# Editing a Minibinder Against an ArsR Family Transcriptional Regulator

The target was an ArsR family transcriptional regulator.

Target sequence: MGRMTAVLPHPERDEIRIEAVLHALADPVRLRIVRELAQSEEGMSCGVQLDLGISPSTLTHHVRTLREAGVVRVQPRGTSRISSLRRDDLDALYPGLLDGILAAPR

Starting binder sequence: SRRRTEAEADAELDEQLEQLQDMGFADPRERARFLYLLLQDLRERGFRDREVIRFGERYYDSLEGYPEETRRAVRRAIDEFRRRVRRDRRRQ

Folding the sequences together gives this model.
């Protein structure tokens, strides 16, 4: 068997901290990623995220920041990984927060 | 801006490699395209060509055990990057 797509570490719901979430969202590029993910029902691969005009070296850092804060889940899909918002977790922990951020005009 | 020391470049590229190894791609073509663009991006950010090529080779080495199709796609991307670097030098 060749290399399997590993499951990346994510904070459990009860390990998510508000200051980490706010820090992760306090960046215009990460906000753009989050807005695009909010409109994606099936999630996005790294190649699709690159088409948002984000440089590759920057994108790798942003995705890790969002994952480690608990905003994004990066999970296996076959031999690949797909990014999606952890909306259920964020809505449960911080009702209205994500909707407010997504509705913000800037 | 100030050119990076060798130690600074090594540390930054080590972190970049770790982050790249965590990324997911839909298929081998997407992975190879992302890598090629990343190598060009690192070059534009002022890393030396030999440092960027070594980074690509380290990534290829980290794919031990991956399907042959994936390994070949990444090898081709690195080889194309090397060719681009050579063409750019000839135009200088």
């Amino acid at each position: 068997m060749g290399r399997m797509t590993a499951v990346l570490p994510h904070p459990e719901r009860d390990e998510i901290r508000i200051e980490a979430v706010l820090h992760a969202l306090a960046d215009p590029v990460r906000l753009r990623i989050v807005r695009e993910l909010a409109q994606s029902e099936e999630g996005m691969s790294c190649g699709v995220q690159l088409d948002l005009g984000i440089s590759p070296s920057t994108l790798t850092h942003h995705v890790r920041t969002l994952r480690e804060a608990g905003v994004v889940r990066v999970q296996p899909r076959g031999t690949s990984r797909i990014s999606s918002l952890r909306r259920d977790d964020l809505d449960a922990l911080y009702p209205g927060l994500l909707d407010g951020i997504l509705a913000a005009p800037r | 801006s100030r050119r990076r020391t060798e130690a600074e470049a090594d540390a930054e590229l080590d972190e970049q490699l770790e982050q790249l190894q965590d990324m997911g791609f839909a298929d081998p073509r997407e992975r190879a395209r992302f890598l090629y663009l990343l190598l060009q991006d690192l070059r534009e950010r002022g890393f030396r060509d030999r440092e960027v090529i070594r980074f690509g080779e380290r990534y290829y080495d980290s794919l031990e055990g991956y399907p042959e199709e994936t390994r070949r796609a990444v090898r081709r991307a690195i080889d194309e990057f090397r060719r681009r670097v050579r063409r750019d030098r000839r135009r200088q």

Every structure and every statement about binding below came from computation, not from measurement.

## Candidate 1: F25->S/A26->K

Carrying F25->S/A26->K, the binder was predicted to bind far less readily than the starting design, which remained the running best. In a binder loop, F25 had rested against target C46, while A26 only grazed target S80. The candidate could not be placed reliably, so its new contacts were unknown. Losing the aromatic ring was a plausible cost, but its effect could not be separated from that of the added lysine.

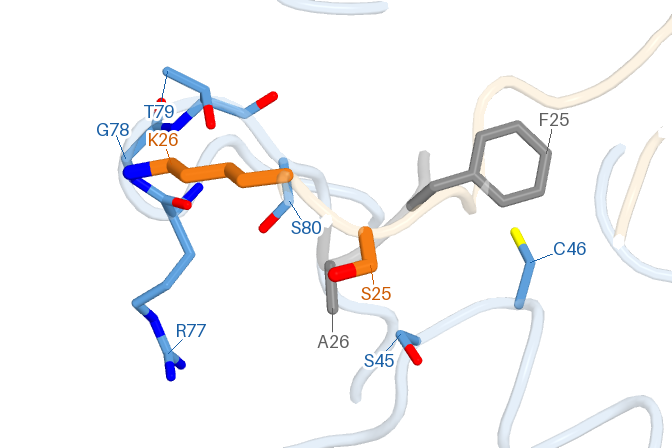
F25->S/A26->K laid onto the earlier pose near target C46 and S80, with old side chains gray, new ones orange and target residues blue. Here and below, any dashes link polar atoms that lie close in one sampled model; the description keeps to bonds found in a majority of the models.

## Candidate 2: D22->Y/F25->T

What D22->Y/F25->T did was reduce predicted binding, and the pair was dropped. D22, in the binder's first helix, had touched target L8, formed a salt bridge with R67 and made a backbone hydrogen bond to R81. Tyrosine removed the negative charge, while threonine removed the ring that had met target C46. Either loss could have mattered, and no dependable model of the new complex emerged.

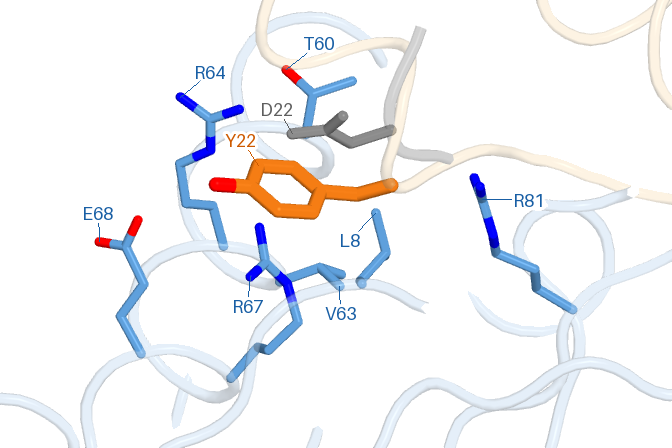
D22->Y laid onto the earlier pose, near target L8, R64, R67 and R81.

## Candidate 3: Y66->D

For predicted binding, Y66->D was very harmful, so the starting design stayed in place. Binder loop residue Y66 had lain against target R3. A short aspartate offers much less packing surface than tyrosine, but the candidate's position on the target was uncertain, and the old contact did not explain so large a decline.

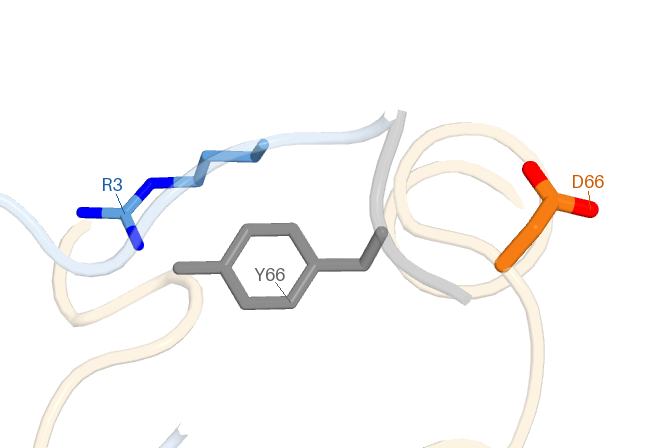
Y66->D laid onto the earlier pose, beside target R3.

## Candidate 4: Q19->L

Given Q19->L, the binder was expected to bind better, and it became the running best. In the first helix, binder Q19 had hydrogen-bonded to target T60 and lain against T60, H61 and R64. Leucine gave up the bond but kept the packing, which suggested that a nonpolar side chain suited the carbon-rich parts of those residues. Nearby, binder Q16 gained hydrogen bonds to target H61 and the S57 backbone.

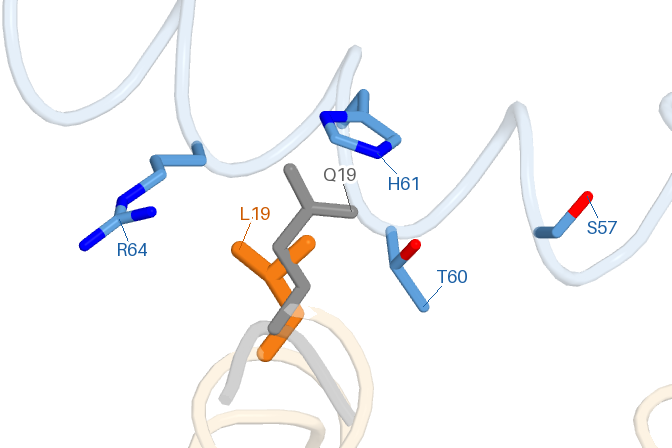
Q19->L among target S57, T60, H61 and R64.

## Candidate 5: E15->S/L37->N

Once the binder acquired E15->S/L37->N, the modelled complex was less stable, and neither edit was kept. Binder E15, in the first helix, had touched target H61 and paired with the charge of R64, whereas serine made no lasting contact. In the second helix, binder L37 had only brushed target L50 and P56, and asparagine settled against L50. The lost salt bridge or the polar amide beside a leucine may have been responsible.

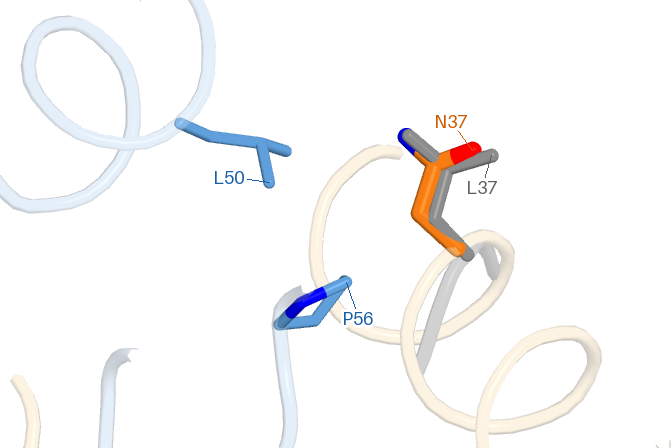
Binder edit L37->N beside target L50 and P56.

## Candidate 6: R45->E

The binder with R45->E was a predicted hit comparable to the running best, which it did not replace. From the second helix, binder R45 had hydrogen-bonded to target S55, S57 and T58, while glutamate bonded only to S57. Hydroxyl groups can both donate and accept hydrogen bonds, which may explain why this uncharged patch tolerated a charge reversal.

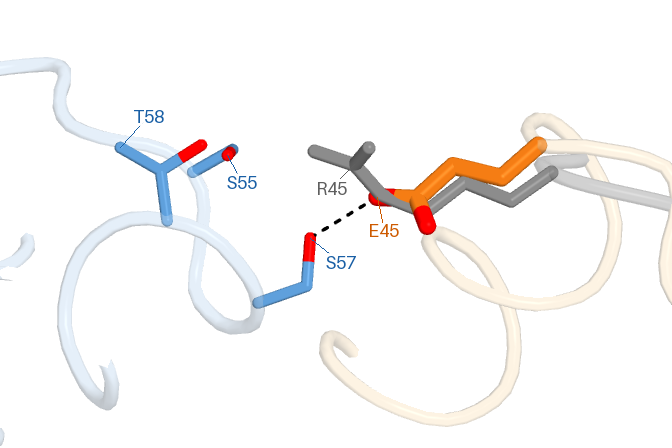
R45->E near target S55, S57 and T58.

## Candidate 7: D22->I

Carrying D22->I, the binder was predicted to bind less readily, and the edit was set aside. Isoleucine preserved the contact with target L8 but lost the salt bridge to R67 and the backbone hydrogen bond to R81. Because this edit stood alone, it suggested that nonpolar packing could not replace an acid in this arginine-rich part of the target.

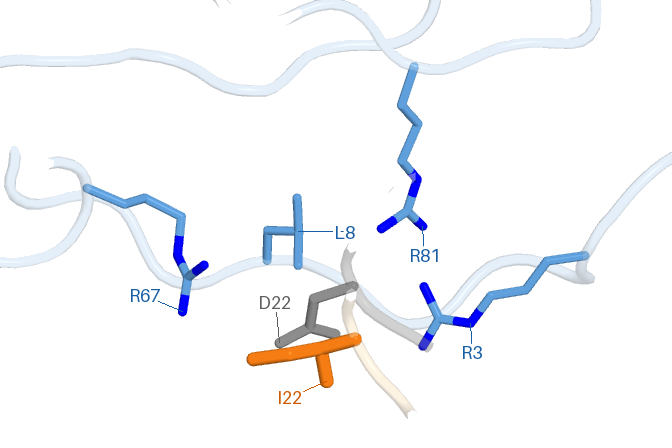
D22->I among target R3, L8, R67 and R81.

## Candidate 8: G24->A/R45->K

The effect of G24->A/R45->K was to boost predicted binding greatly, and both edits joined L19 in the running best. In the binder loop, alanine kept glycine's backbone hydrogen bond with target C46 and added packing against R81 and I82. Binder F25 exchanged a backbone bond to target S80 for one to R81, and binder F34 gained contact with target C46.

Binder K45 still bonded to target S55 and S57, but not to T58. A methyl group filling a small space was the more evident explanation, although neither edit was tested alone.

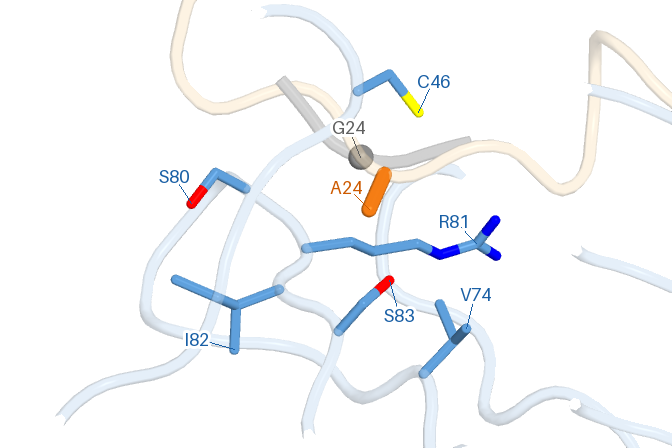
G24->A near target C46, S80, R81 and I82.

## Candidate 9: Q16->L

For computed binding, Q16->L was harmful, and glutamine was retained. From the first helix, binder Q16 had hydrogen-bonded to target T60, H61 and the backbone of S57. Leucine merely leaned on T60, and binder E15 also lost contact with target H61. The exchange that had helped at binder position 19 thus hurt one turn away, probably because this amide supported a wider polar network.

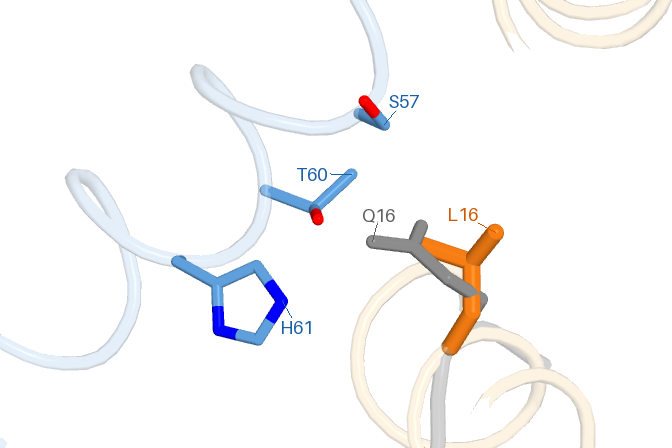
Q16->L beside target S57, T60 and H61.

## Candidate 10: F34->T

Given F34->T, the binder was expected to bind far worse, and the running best stood. Projecting from the second helix, binder F34 had spanned target C46, L50, P56, L59 and T60. Threonine reached only C46 and L50. The small, partly polar side chain apparently left much of this largely hydrophobic surface uncovered.

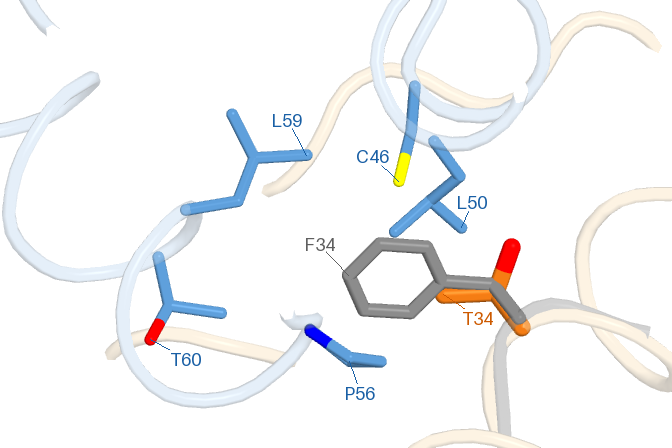
F34->T among target C46, L50, P56, L59 and T60.

## Candidate 11: D22->E

When the binder acquired D22->E, the complex was predicted to be more stable, making this candidate the running best. By this stage binder D22 touched target L8 and formed salt bridges with R64 and R67. Glutamate kept these contacts, though not the backbone bond to R81, while the backbone bond of binder F25 returned from target R81 to S80. The longer acid may have reached the arginines more comfortably, but the contacts alone did not establish why it helped.

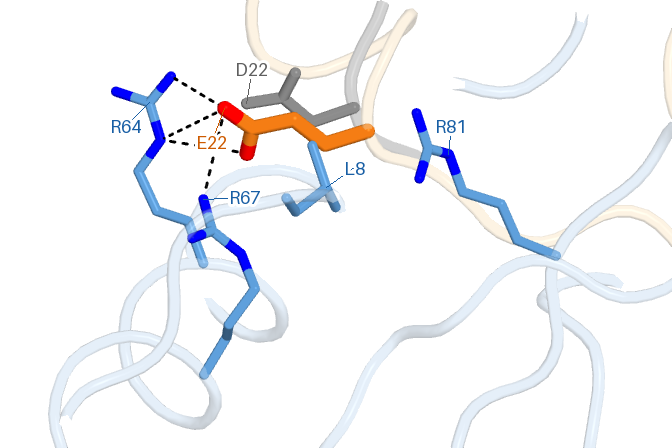
D22->E near target L8, R64, R67 and R81.

## Candidate 12: M23->Q/A24->E

The binder with M23->Q/A24->E was a far weaker predicted hit than the running best and was discarded. Binder loop residue M23 had nestled against target L59, T60 and V63, whereas glutamine met C46 and T60. Binder E24 formed a salt bridge with target R81 but lacked alanine's backbone bond to C46 and its contact with I82. The new charge pair apparently could not repay these losses, although each edit's share was unknown.

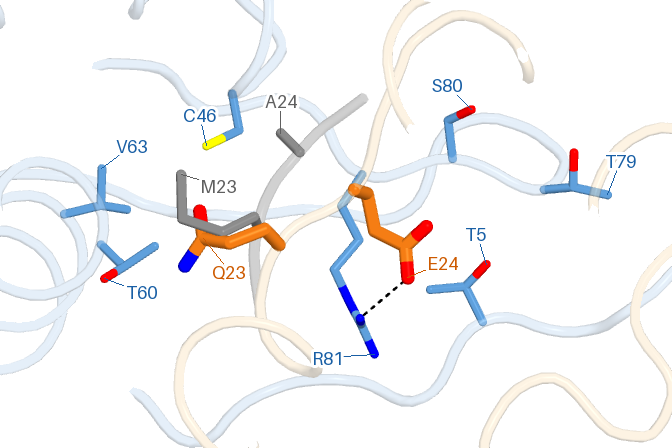
M23->Q/A24->E near target C46, T60, V63, S80 and R81.

## Candidate 13: L38->M/D41->F

Carrying L38->M/D41->F, the binder was computed to bind less readily, and neither edit was carried forward. Both lay in its second helix. Methionine touched target P56 and S57 just as leucine had. Phenylalanine lay across target S55, P56 and S57 but lost aspartate's hydrogen bonds to the side chain and backbone of S57. That loss seemed the likelier cause, though the edits were not separated and the bonds of binder Q16 also changed.

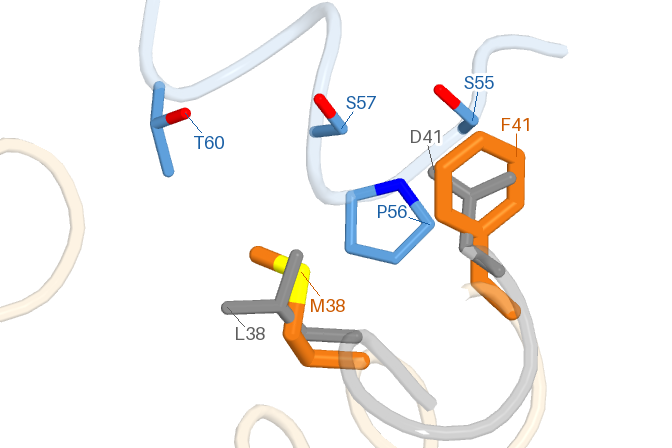
L38->M/D41->F beside target S55, P56, S57 and T60.

## Candidate 14: E18->H/F25->L

What E18->H/F25->L did was reduce predicted binding, leaving the running best unchanged. In the first helix, binder E18 had formed a salt bridge with target R64, which the mostly neutral histidine scarcely reached. In the loop, binder L25 only skimmed the target, without phenylalanine's packing against C46 or its backbone bond to S80. Either the missing charge or the looser loop could have accounted for the decline.

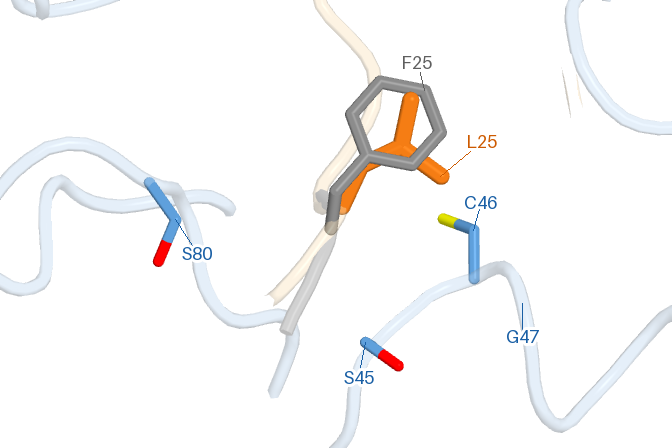
F25->L near target S45, C46, G47 and S80.

## Candidate 15: Y66->E/R90->A

For predicted binding, Y66->E/R90->A was inconsequential, and the pair was not adopted. Binder Y66 had been resting on target M4. Glutamate touched G2 and M4 and hydrogen-bonded to the backbone of R3 and M4. Binder position 90, in the fourth helix, had no persistent target contact before or after.

The new bonds may have compensated for the lost ring. Charge alone thus seemed unlikely to explain the earlier Y66->D result, although the two acids differed in reach and were tested in different backgrounds.

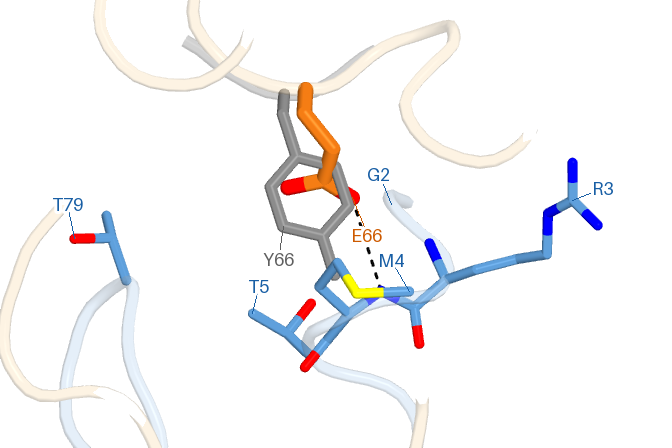
Y66->E beside target G2, R3, M4 and T5.

## Candidate 16: M23->S/A24->V

Given M23->S/A24->V, the binder was expected to bind worse, and the edits were rejected. The binder shifted on the target. Its S23 made a backbone bond with target S83 in place of methionine's packing against L59, T60 and V63. Its V24 met target L37, M44 and V63, bonding to the backbone of M44 instead of C46. Shrinking one side chain while enlarging its neighbour may have pushed the loop into a less favorable seat.

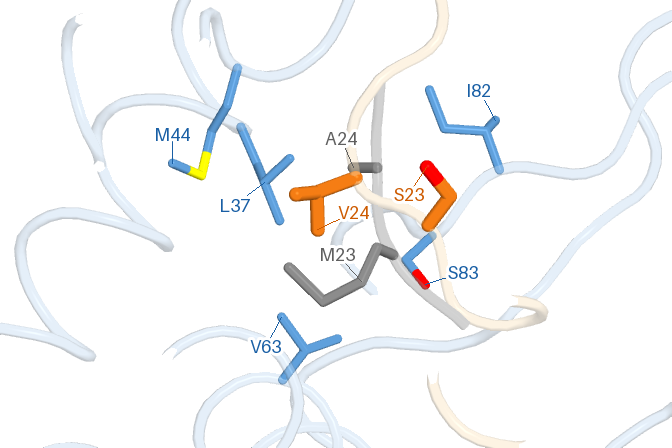
M23->S/A24->V with the old binder laid onto the new pose, near target L37, M44, V63 and S83.

## The resulting design and what the target favored

The best design overall was candidate 11, which carried Q19->L/D22->E/G24->A/R45->K. It was predicted to bind far better than the starting design, and its interface was modelled with confidence.

Final binder sequence: SRRRTEAEADAELDEQLELLQEMAFADPRERARFLYLLLQDLREKGFRDREVIRFGERYYDSLEGYPEETRRAVRRAIDEFRRRVRRDRRRQ

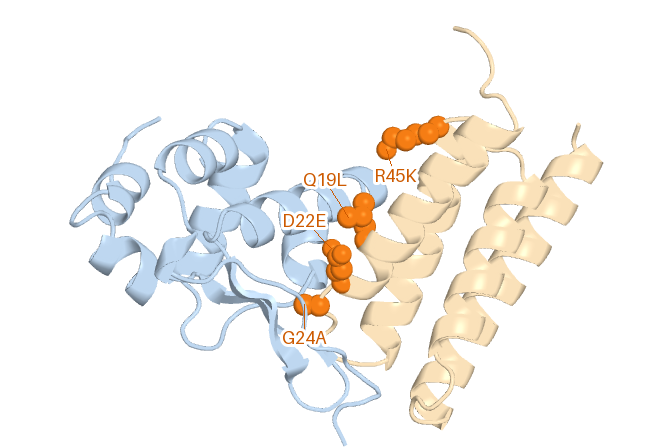
The whole final complex, with the target pale blue, the binder pale orange and the side chains that differ from the start as orange spheres.

The predictions favored a nonpolar core bordered by well-placed polar groups. In the core, binder position 34 called for a large side chain such as phenylalanine to cover the surface around target L50 and P56, and position 19 did better with leucine than glutamine. The binder loop fared best with M23, a small A24 bonded through its backbone to target C46, and an aromatic F25, although that evidence came entirely from paired edits.

At the border, the predictions favored a hydrogen-bonding glutamine at binder position 16 and an acid, preferably glutamate, at position 22, facing target R64 and R67. Paired edits also supported keeping binder E15 and E18 near target H61 and R64, and binder D41 against target S57. Binder position 45 tolerated either charge, while position 66 accepted glutamate in one setting but fared very poorly with aspartate in another.

The changes to avoid, by these predictions, were shrinking binder F34, remodelling the loop at positions 23 to 25, and replacing the polar side chains at 16 and 22 with hydrophobic ones.